# Nanobody variants against an archaeal dihydroneopterin aldolase

Target, archaeal dihydroneopterin aldolase: MISLRDQAIFEAGIKLGALYHQFTGTPVSPESADSLERAIEESIRNQPYVESIKVRIDREVLKKNINRFGYAELNGLMLEVELLVKVGDVRVHARMRVVDGYPLMSLERVD

Starting nanobody binder (numbered sequentially along the chain): EVQLVESGGGLVQAGGSLRLSCVASGIDVEIDLMAWYRQPPGNERDWVATIFLRFLIYADSVKGRFTVSRDNAKNTLYLQMNSLEPEDTATYYCWDKANRIWGQGTLVTVSS

This is the structural model for those sequences.
């Protein structure tokens, strides 16, 4: 039997995966990064079960990847995400962040 | 199936204005993350502007002179270009992130 806990964990995973796939490759500059962070947050926040989301584009990684035109393509090494999903009374905190050079998606807490 | 068709390019004098159109089919301009790029003669494509949801995001080189917008009923994306300079001479392309597809481009030539 599929529990609400199982469902919440699945939703958290699919939201992080969808975010990664949907937004990597998007052009971003240091000057536009704040706007893109807000756009990603708004897009995900409007989806079912999302209680809160915070997106940060690492400005140091971004600046190191800028081309001669002054922008880079967003990639996983630039992304830090905090996601809270709620299904029924179950809450899941999931995170995306770089660990040992890899944009790791992980569950932090399931209540 | 998925297709983007740009139009509205042409020859314009410095200081002038043009409006480019990108008619989309097989996608929804209201939902998709879309962008304008330009390719100056002999150069790579350069990012110009992005539109997604209510967010309009511009490269620094065009901020204040160019405006991106859309008409959801016509499934069309626009680029209004004002105060054009010779350095704006390029082929302009619209781009859809979800499908990673480009239009054929429309040439803008700005004469001095």
């Amino acid at each position: 039997m599929i529990s609400l806990r199982d469902q919440a964990i699945f939703e958290a995973g699919i939201k992080l995966g969808a975010l990664y796939h949907q937004f990597t490759g998007t052009p971003v500059s240091p000057e536009s990064a704040d706007s893109l962070e807000r756009a990603i947050e708004e897009s995900i926040r409007n989806q079912p079960y999302v209680e809160s989301i915070k997106v940060r584009i690492d400005r140091e990684v971004l600046k190191k990847n800028i081309n001669r035109f002054g922008y880079a393509e967003l990639n996983g090494l630039m992304l830090e995400v905090e996601l809270l999903v709620k299904v029924g009374d179950v809450r899941v905190h999931a995170r995306m962040r770089v660990v040992d050079g890899y944009p790791l998606m992980s569950l932090e807490r399931v209540d | 199936e998925v297709q983007l068709v740009e139009s509205g390019g042409g020859l314009v004098q410095a200081g002038g204005s043009l409006r480019l159109s990108c008619v989309a089919s097989g996608i929804d301009v209201e939902i998709d993350l879309m962008a304008w790029y330009r390719q100056p003669p002999g150069n790579e494509r350069d990012w110009v502007a992005t539109i997604f949801l209510r967010f309009l995001i511009y490269a620094d080189s065009v901020k204040g002179r160019f405006t991106v917008s859309r008409d959801n009923a016509k499934n069309t994306l626009y680029l209004q270009m004002n105060s054009l300079e010779p350095e704006d001479t390029a082929t302009y392309y619209c781009w859809d992130k979800a499908n990673r597809i480009w239009g054929q481009g429309t040439l803008v030539t700005v004469s001095s």

All structures and binding effects described here were predicted by computation, and none was measured.

## Side chains of the three CDRs

The binder with L33->M was predicted to be a far weaker hit than its parent, the starting design. In CDR1, L33 had packed against target F23 and T26, whereas the methionine variant could not be placed on the target with confidence. Methionine is also hydrophobic, so the compact, branched shape of leucine may have mattered.

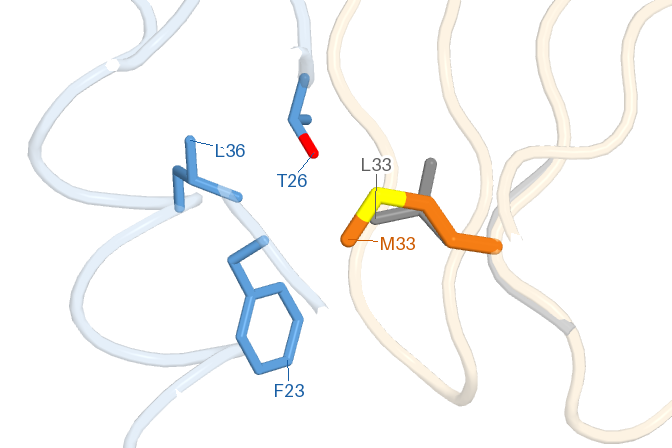
L33->M overlaid on the parent's pose near target F23, T26 and L36, with the old side chain gray, the new one orange and target residues blue. These views use one predicted model apiece and draw its polar contacts as dashes; the text goes by what most predictions agree on, which may be fewer bonds.

In CDR2, F55->W sharply lowered predicted binding. F55 had lain against R38, A39 and E42 on a target helix, and no reliable pose emerged with tryptophan. The larger double ring may have fitted poorly on that surface.

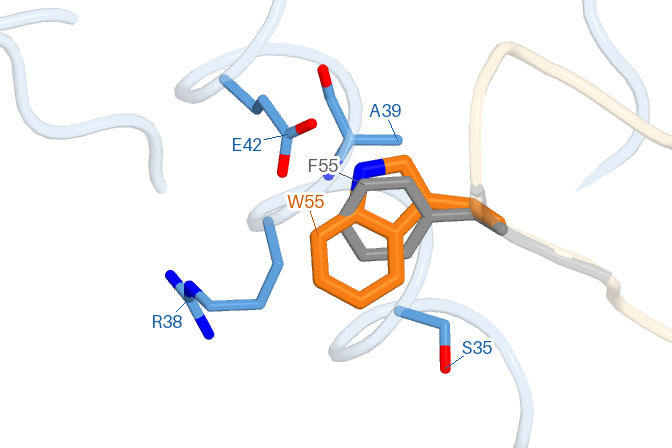
F55->W overlaid on the parent's pose near target S35, R38, A39 and E42.

In the A98->L variant, the modelled association was stronger than in the parent. Neither side chain at this CDR3 position touched the target consistently, so direct contacts did not explain the gain. This variant became the parent.

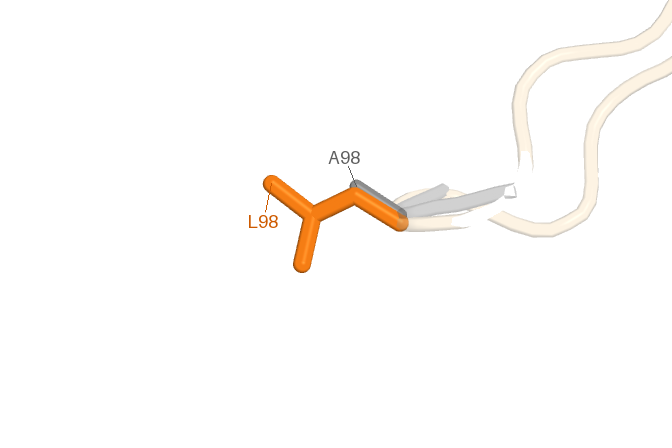
A98->L, with no target residue close enough to be drawn.

## Binder positions 55 and 33 and the surrounding loops

For V29->I with F55->H, predicted affinity was far lower than for the parent. V29 in CDR1 had made no steady target contact, while F55 had rested on the target helix. The variant had no dependable pose. Position 55 was the likelier cause, although the pair could not establish this.

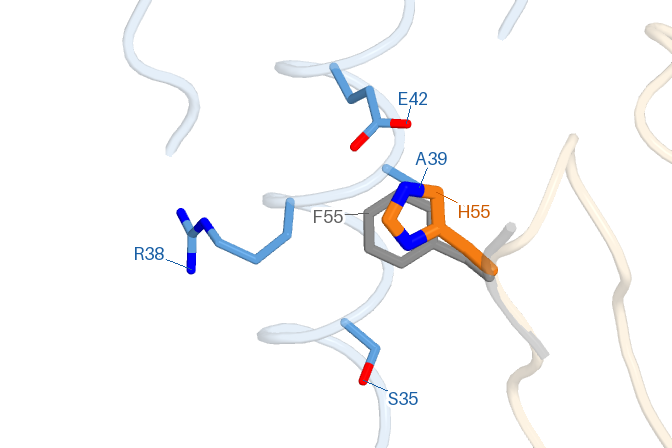
F55->H overlaid on the parent's pose near target S35, R38, A39 and E42.

F55->H alone produced a large decrease in computed binding. The packing on target R38, A39 and E42 again gave way to an uncertain pose, so V29->I was not needed for such a loss. Histidine's smaller, more polar ring probably made a poorer cover for the alanine and the aliphatic stems of its charged neighbors.

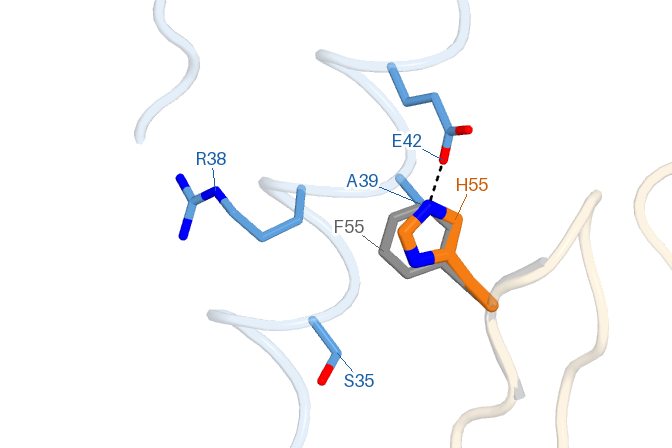
F55->H beside target S35, R38, A39 and E42.

With F55->H and N99->L, the modelled complex seemed far more loosely bound. N99 in CDR3 had no stable contact to lose, and leucine there did not restore a trustworthy pose. Because F55->H was already so costly alone, this variant revealed little about position 99.

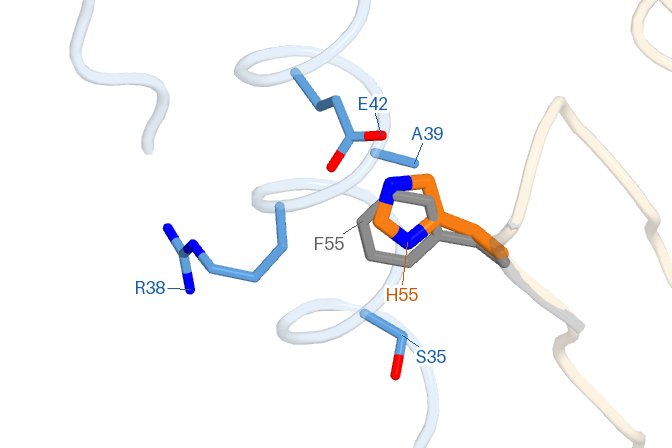
F55->H superimposed on the parent's pose, with target S35, R38, A39 and E42.

The binder with L33->F was a much weaker predicted hit than the parent. No convincing pose replaced the one in which leucine met target F23 and T26. Together with the methionine result, this suggested that the site needed a particular shape as well as hydrophobicity.

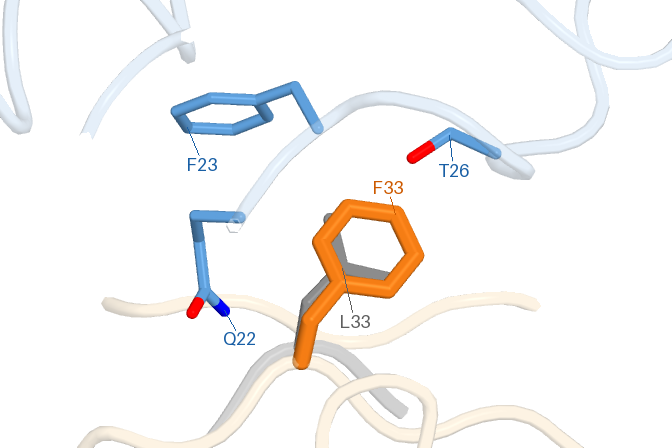
L33->F beside target Q22, F23 and T26.

Here F55->L greatly lowered predicted binding. Leucine kept the position nonpolar, yet the binder's placement became uncertain. A branched aliphatic group probably could not reproduce the flat face that phenylalanine had presented to target R38, A39 and E42.

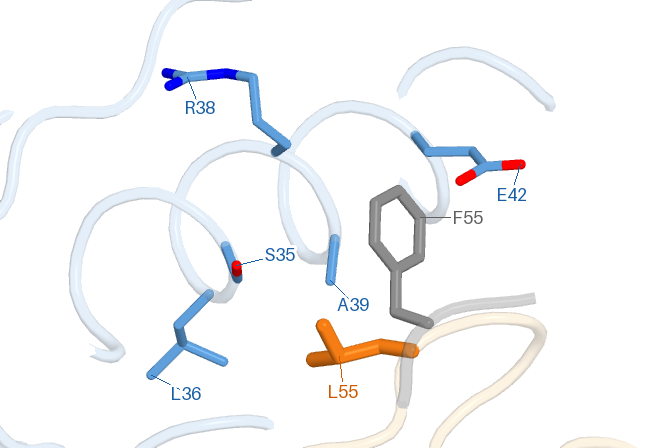
F55->L beside target S35, L36, R38, A39 and E42.

In the variant combining D32->R and N99->L, the computed association was far stronger than in the parent. Neither position, in CDR1 and CDR3 respectively, contacted the target steadily before or after. Elsewhere, binder framework residue E44 gained packing on target F69, and binder K97 lost a hydrogen bond to the backbone of target Q22.

These small shifts did not readily explain the gain. Altered loop conformation or a more positive binder charge might have contributed, and neither mutation could be credited alone. Both were carried forward with A98->L as the new parent.

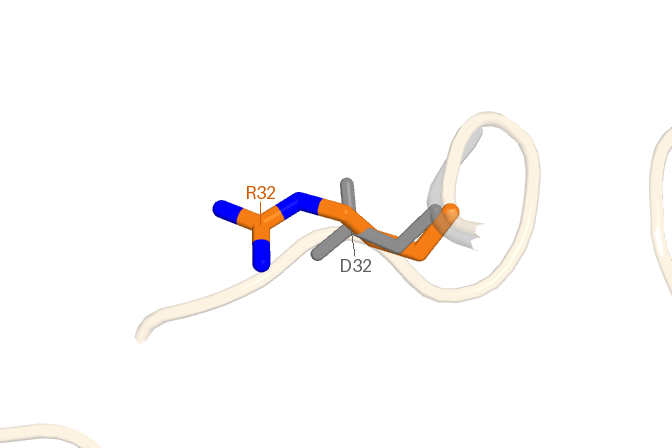
D32->R, with no target residue near enough to be drawn.

For F55->I with W95->S, predicted affinity fell far below the parent's. F55 had covered the target helix, and W95 in CDR3 had packed on target P27. With both aromatic rings removed, the model found no credible pose, and the two effects could not be separated.

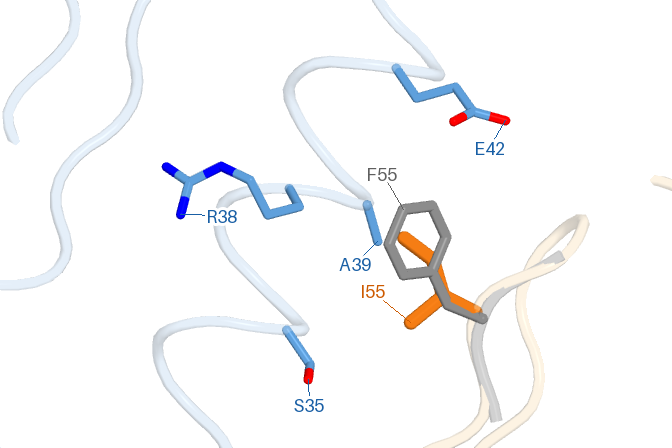
F55->I overlaid on the parent's pose near target S35, R38, A39 and E42.

## Around target F23 and the adjoining helix face

F52->Y with L53->R gave a large decrease in computed binding. In CDR2, F52 had packed on target F23, A39 and S43. Tyrosine kept F23 and S43 and added hydrogen bonds to target Q22 and S43, but lost A39. L53 had lain against target E42 and S43, whereas arginine made no lasting contact despite the nearby glutamate.

Packing of binder W95 on target P27 and of binder K97 on target F23 also disappeared. The new hydrogen bonds apparently did not repay the lost packing, although neither mutation was isolated.

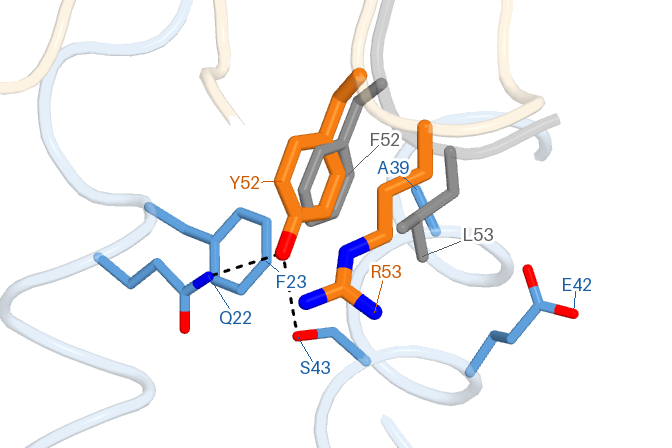
F52->Y and L53->R beside target Q22, F23, A39, E42 and S43.

With L33->N, the predicted complex seemed much more loosely bound. Asparagine formed a hydrogen bond to target T26 but gave up leucine's packing on F23 and T26, and the pose shifted. Binder F52, L53 and F55 picked up target I40, A39 and S32, respectively. In the framework, binder N43 lost its hydrogen bond to target R68, and binder E44 and D46 left target F69. Position 33 thus seemed to help set the orientation of the whole nanobody.

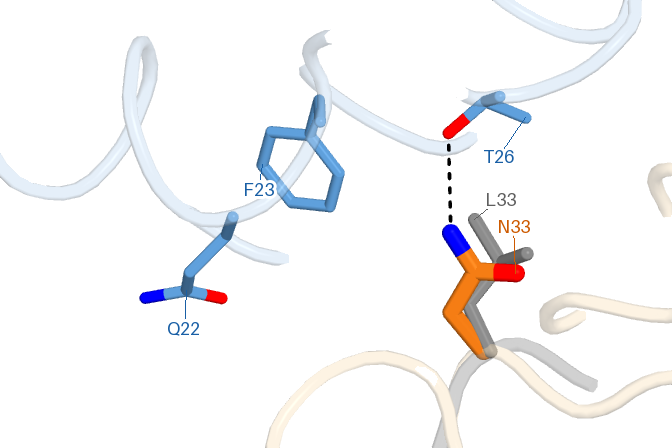
L33->N beside target Q22, F23 and T26.

The binder with K97->H was predicted to be a far weaker hit. K97 in CDR3 had packed along target Q22, F23, T24 and G25 and formed hydrogen bonds to the backbone of H21 and T24. Histidine retained only the T24 bond and the G25 packing. Binder F52, I57 and W95 also lost target A39, S32 and P27, respectively. Lysine's reach and positive charge plausibly suited the backbone carbonyls at this helix end better than a short, rigid ring did.

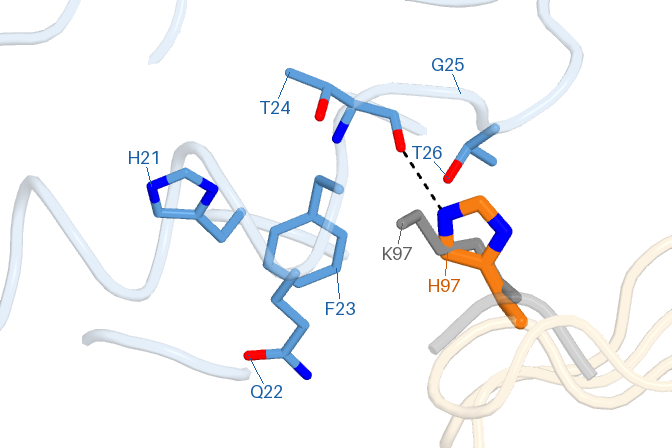
K97->H beside target H21, Q22, F23, T24, G25 and T26.

Here F55->H with R100->N lowered predicted binding. Histidine kept the packing on target R38, A39 and E42 and added a hydrogen bond to E42, while binder I57 gained target L36. R100 in CDR3 had only grazed target T24, and asparagine made no steady contact. The loss was milder than in the earlier F55->H variants, perhaps because this parent held its pose better, but the share due to each mutation was unresolved.

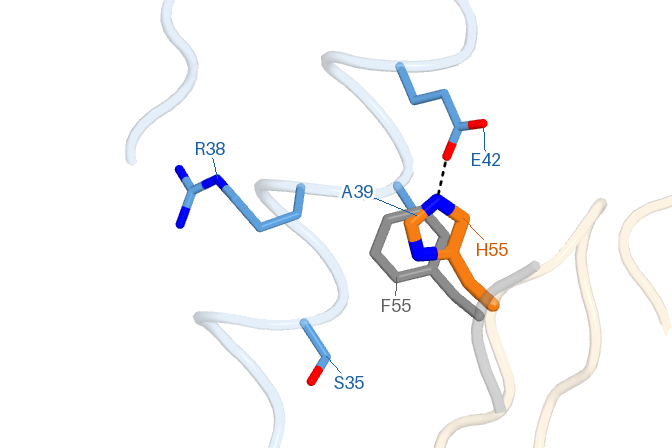
F55->H next to target S35, R38, A39 and E42.

## Binder positions 52 and 97

In the variant with F52->L and K97->T, the modelled association was far weaker than in the parent. F52 had touched target F23, A39 and S43, and K97 had run along target residues 21 to 25. No reliable pose remained. Threonine was probably too short to replace lysine, but this pair alone could not assign the loss.

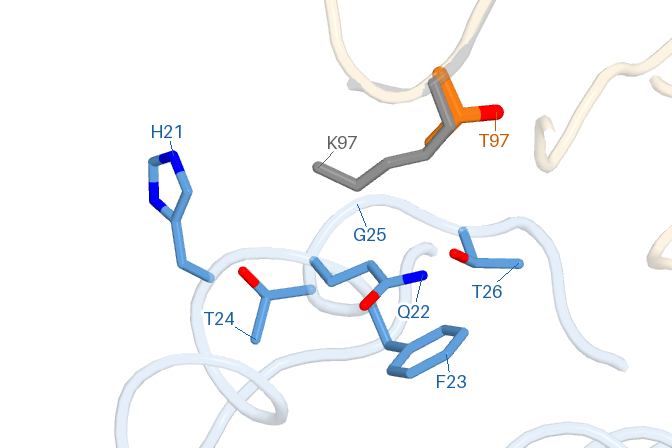
K97->T overlaid on the parent's pose near target H21, Q22, F23, T24, G25 and T26.

For K97->E, predicted affinity was far lower, and the binder could not be positioned confidently. Glutamate reversed the charge and could not donate side-chain hydrogen bonds to the backbone of target H21 and T24. This supported a need for a long, positively charged donor.

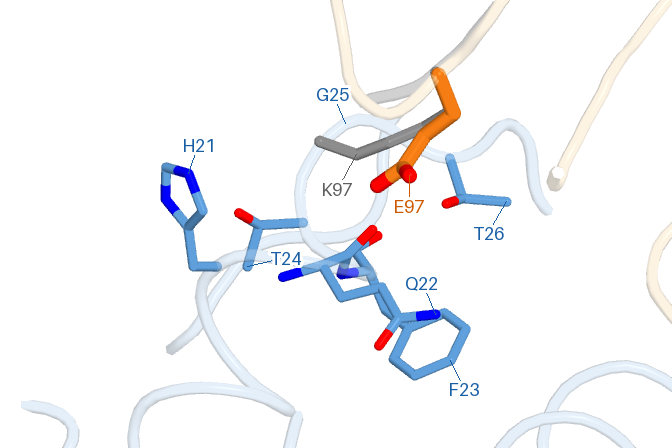
K97->E overlaid on the parent's pose near target H21, Q22, F23, T24, G25 and T26.

F52->S caused a large decrease in computed binding and left the pose undetermined. Small, polar serine probably could not fill the space that phenylalanine had occupied against target F23, A39 and S43.

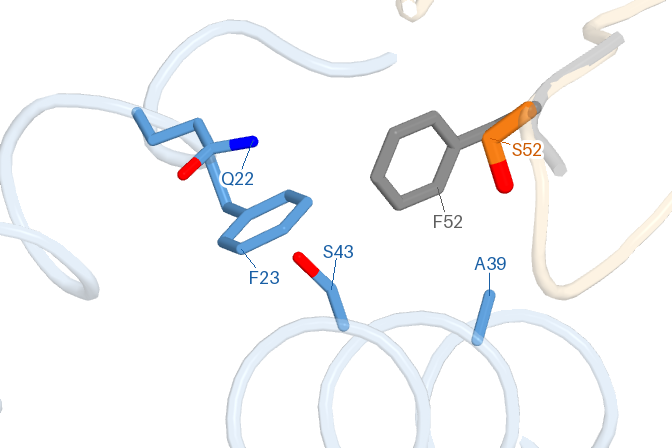
F52->S overlaid on the parent's pose near target Q22, F23, A39 and S43.

With F52->L alone, the predicted complex seemed more tightly bound than the parent. Leucine kept the packing on target F23 and A39 and relinquished S43. Binder I57 gained target L36, and binder L98 gained target Q22. A somewhat smaller hydrophobic group may have let the neighboring loops settle closer. The mutation was retained, and its result pointed to K97->T as the damaging member of the earlier pair.

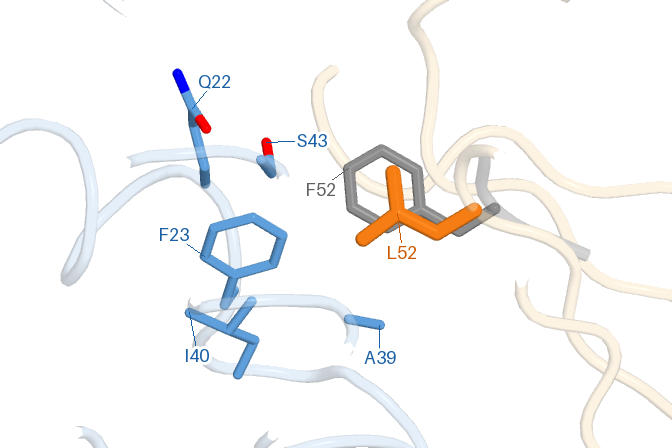
F52->L beside target Q22, F23, A39, I40 and S43.

## The interface as a whole

The best design carried D32->R, F52->L, A98->L and N99->L. It was predicted to bind far better than the starting nanobody, with a confidently modelled interface.

Final sequence: EVQLVESGGGLVQAGGSLRLSCVASGIDVEIRLMAWYRQPPGNERDWVATILLRFLIYADSVKGRFTVSRDNAKNTLYLQMNSLEPEDTATYYCWDKLLRIWGQGTLVTVSS

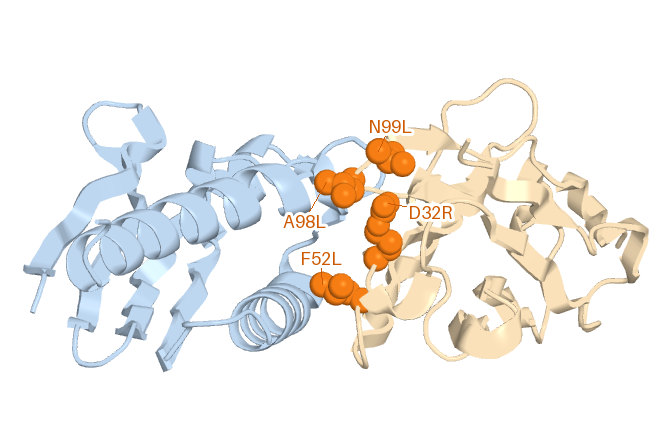
The final complex, with the target pale blue, the binder pale orange and side chains that differ from the start as orange spheres.

The predictions favored medium-sized, branched hydrophobic side chains around target F23: leucine at binder position 33, reaching T26, and leucine at 52, reaching A39. Against target R38, A39 and E42, they favored phenylalanine at binder position 55. Along target Q22 to G25, they favored lysine at binder position 97, which combined packing with a hydrogen bond to the T24 backbone.

Other contacts supported the final model but were not tested individually. Binder R54 and E44 formed salt bridges with target E42 and R68, respectively. Binder W47 packed on target P27 and Y71, binder L53 on target E42 and S43, and binder I57 on target S32, S35 and L36. Binder D60 remained near the like charge of target E31. The predictions also favored leucine at binder position 98 and the R32 and L99 pair, although direct contacts did not account for those gains.

The predictions argued against methionine, phenylalanine or asparagine at binder position 33, serine at 52, larger, more polar or aliphatic replacements at 55, and shorter or acidic residues at 97. Polar replacements that added hydrogen bonds at 33, 52 or 55 appeared only in variants with weaker predicted binding, so the models favored keeping well-fitted nonpolar packing at these positions.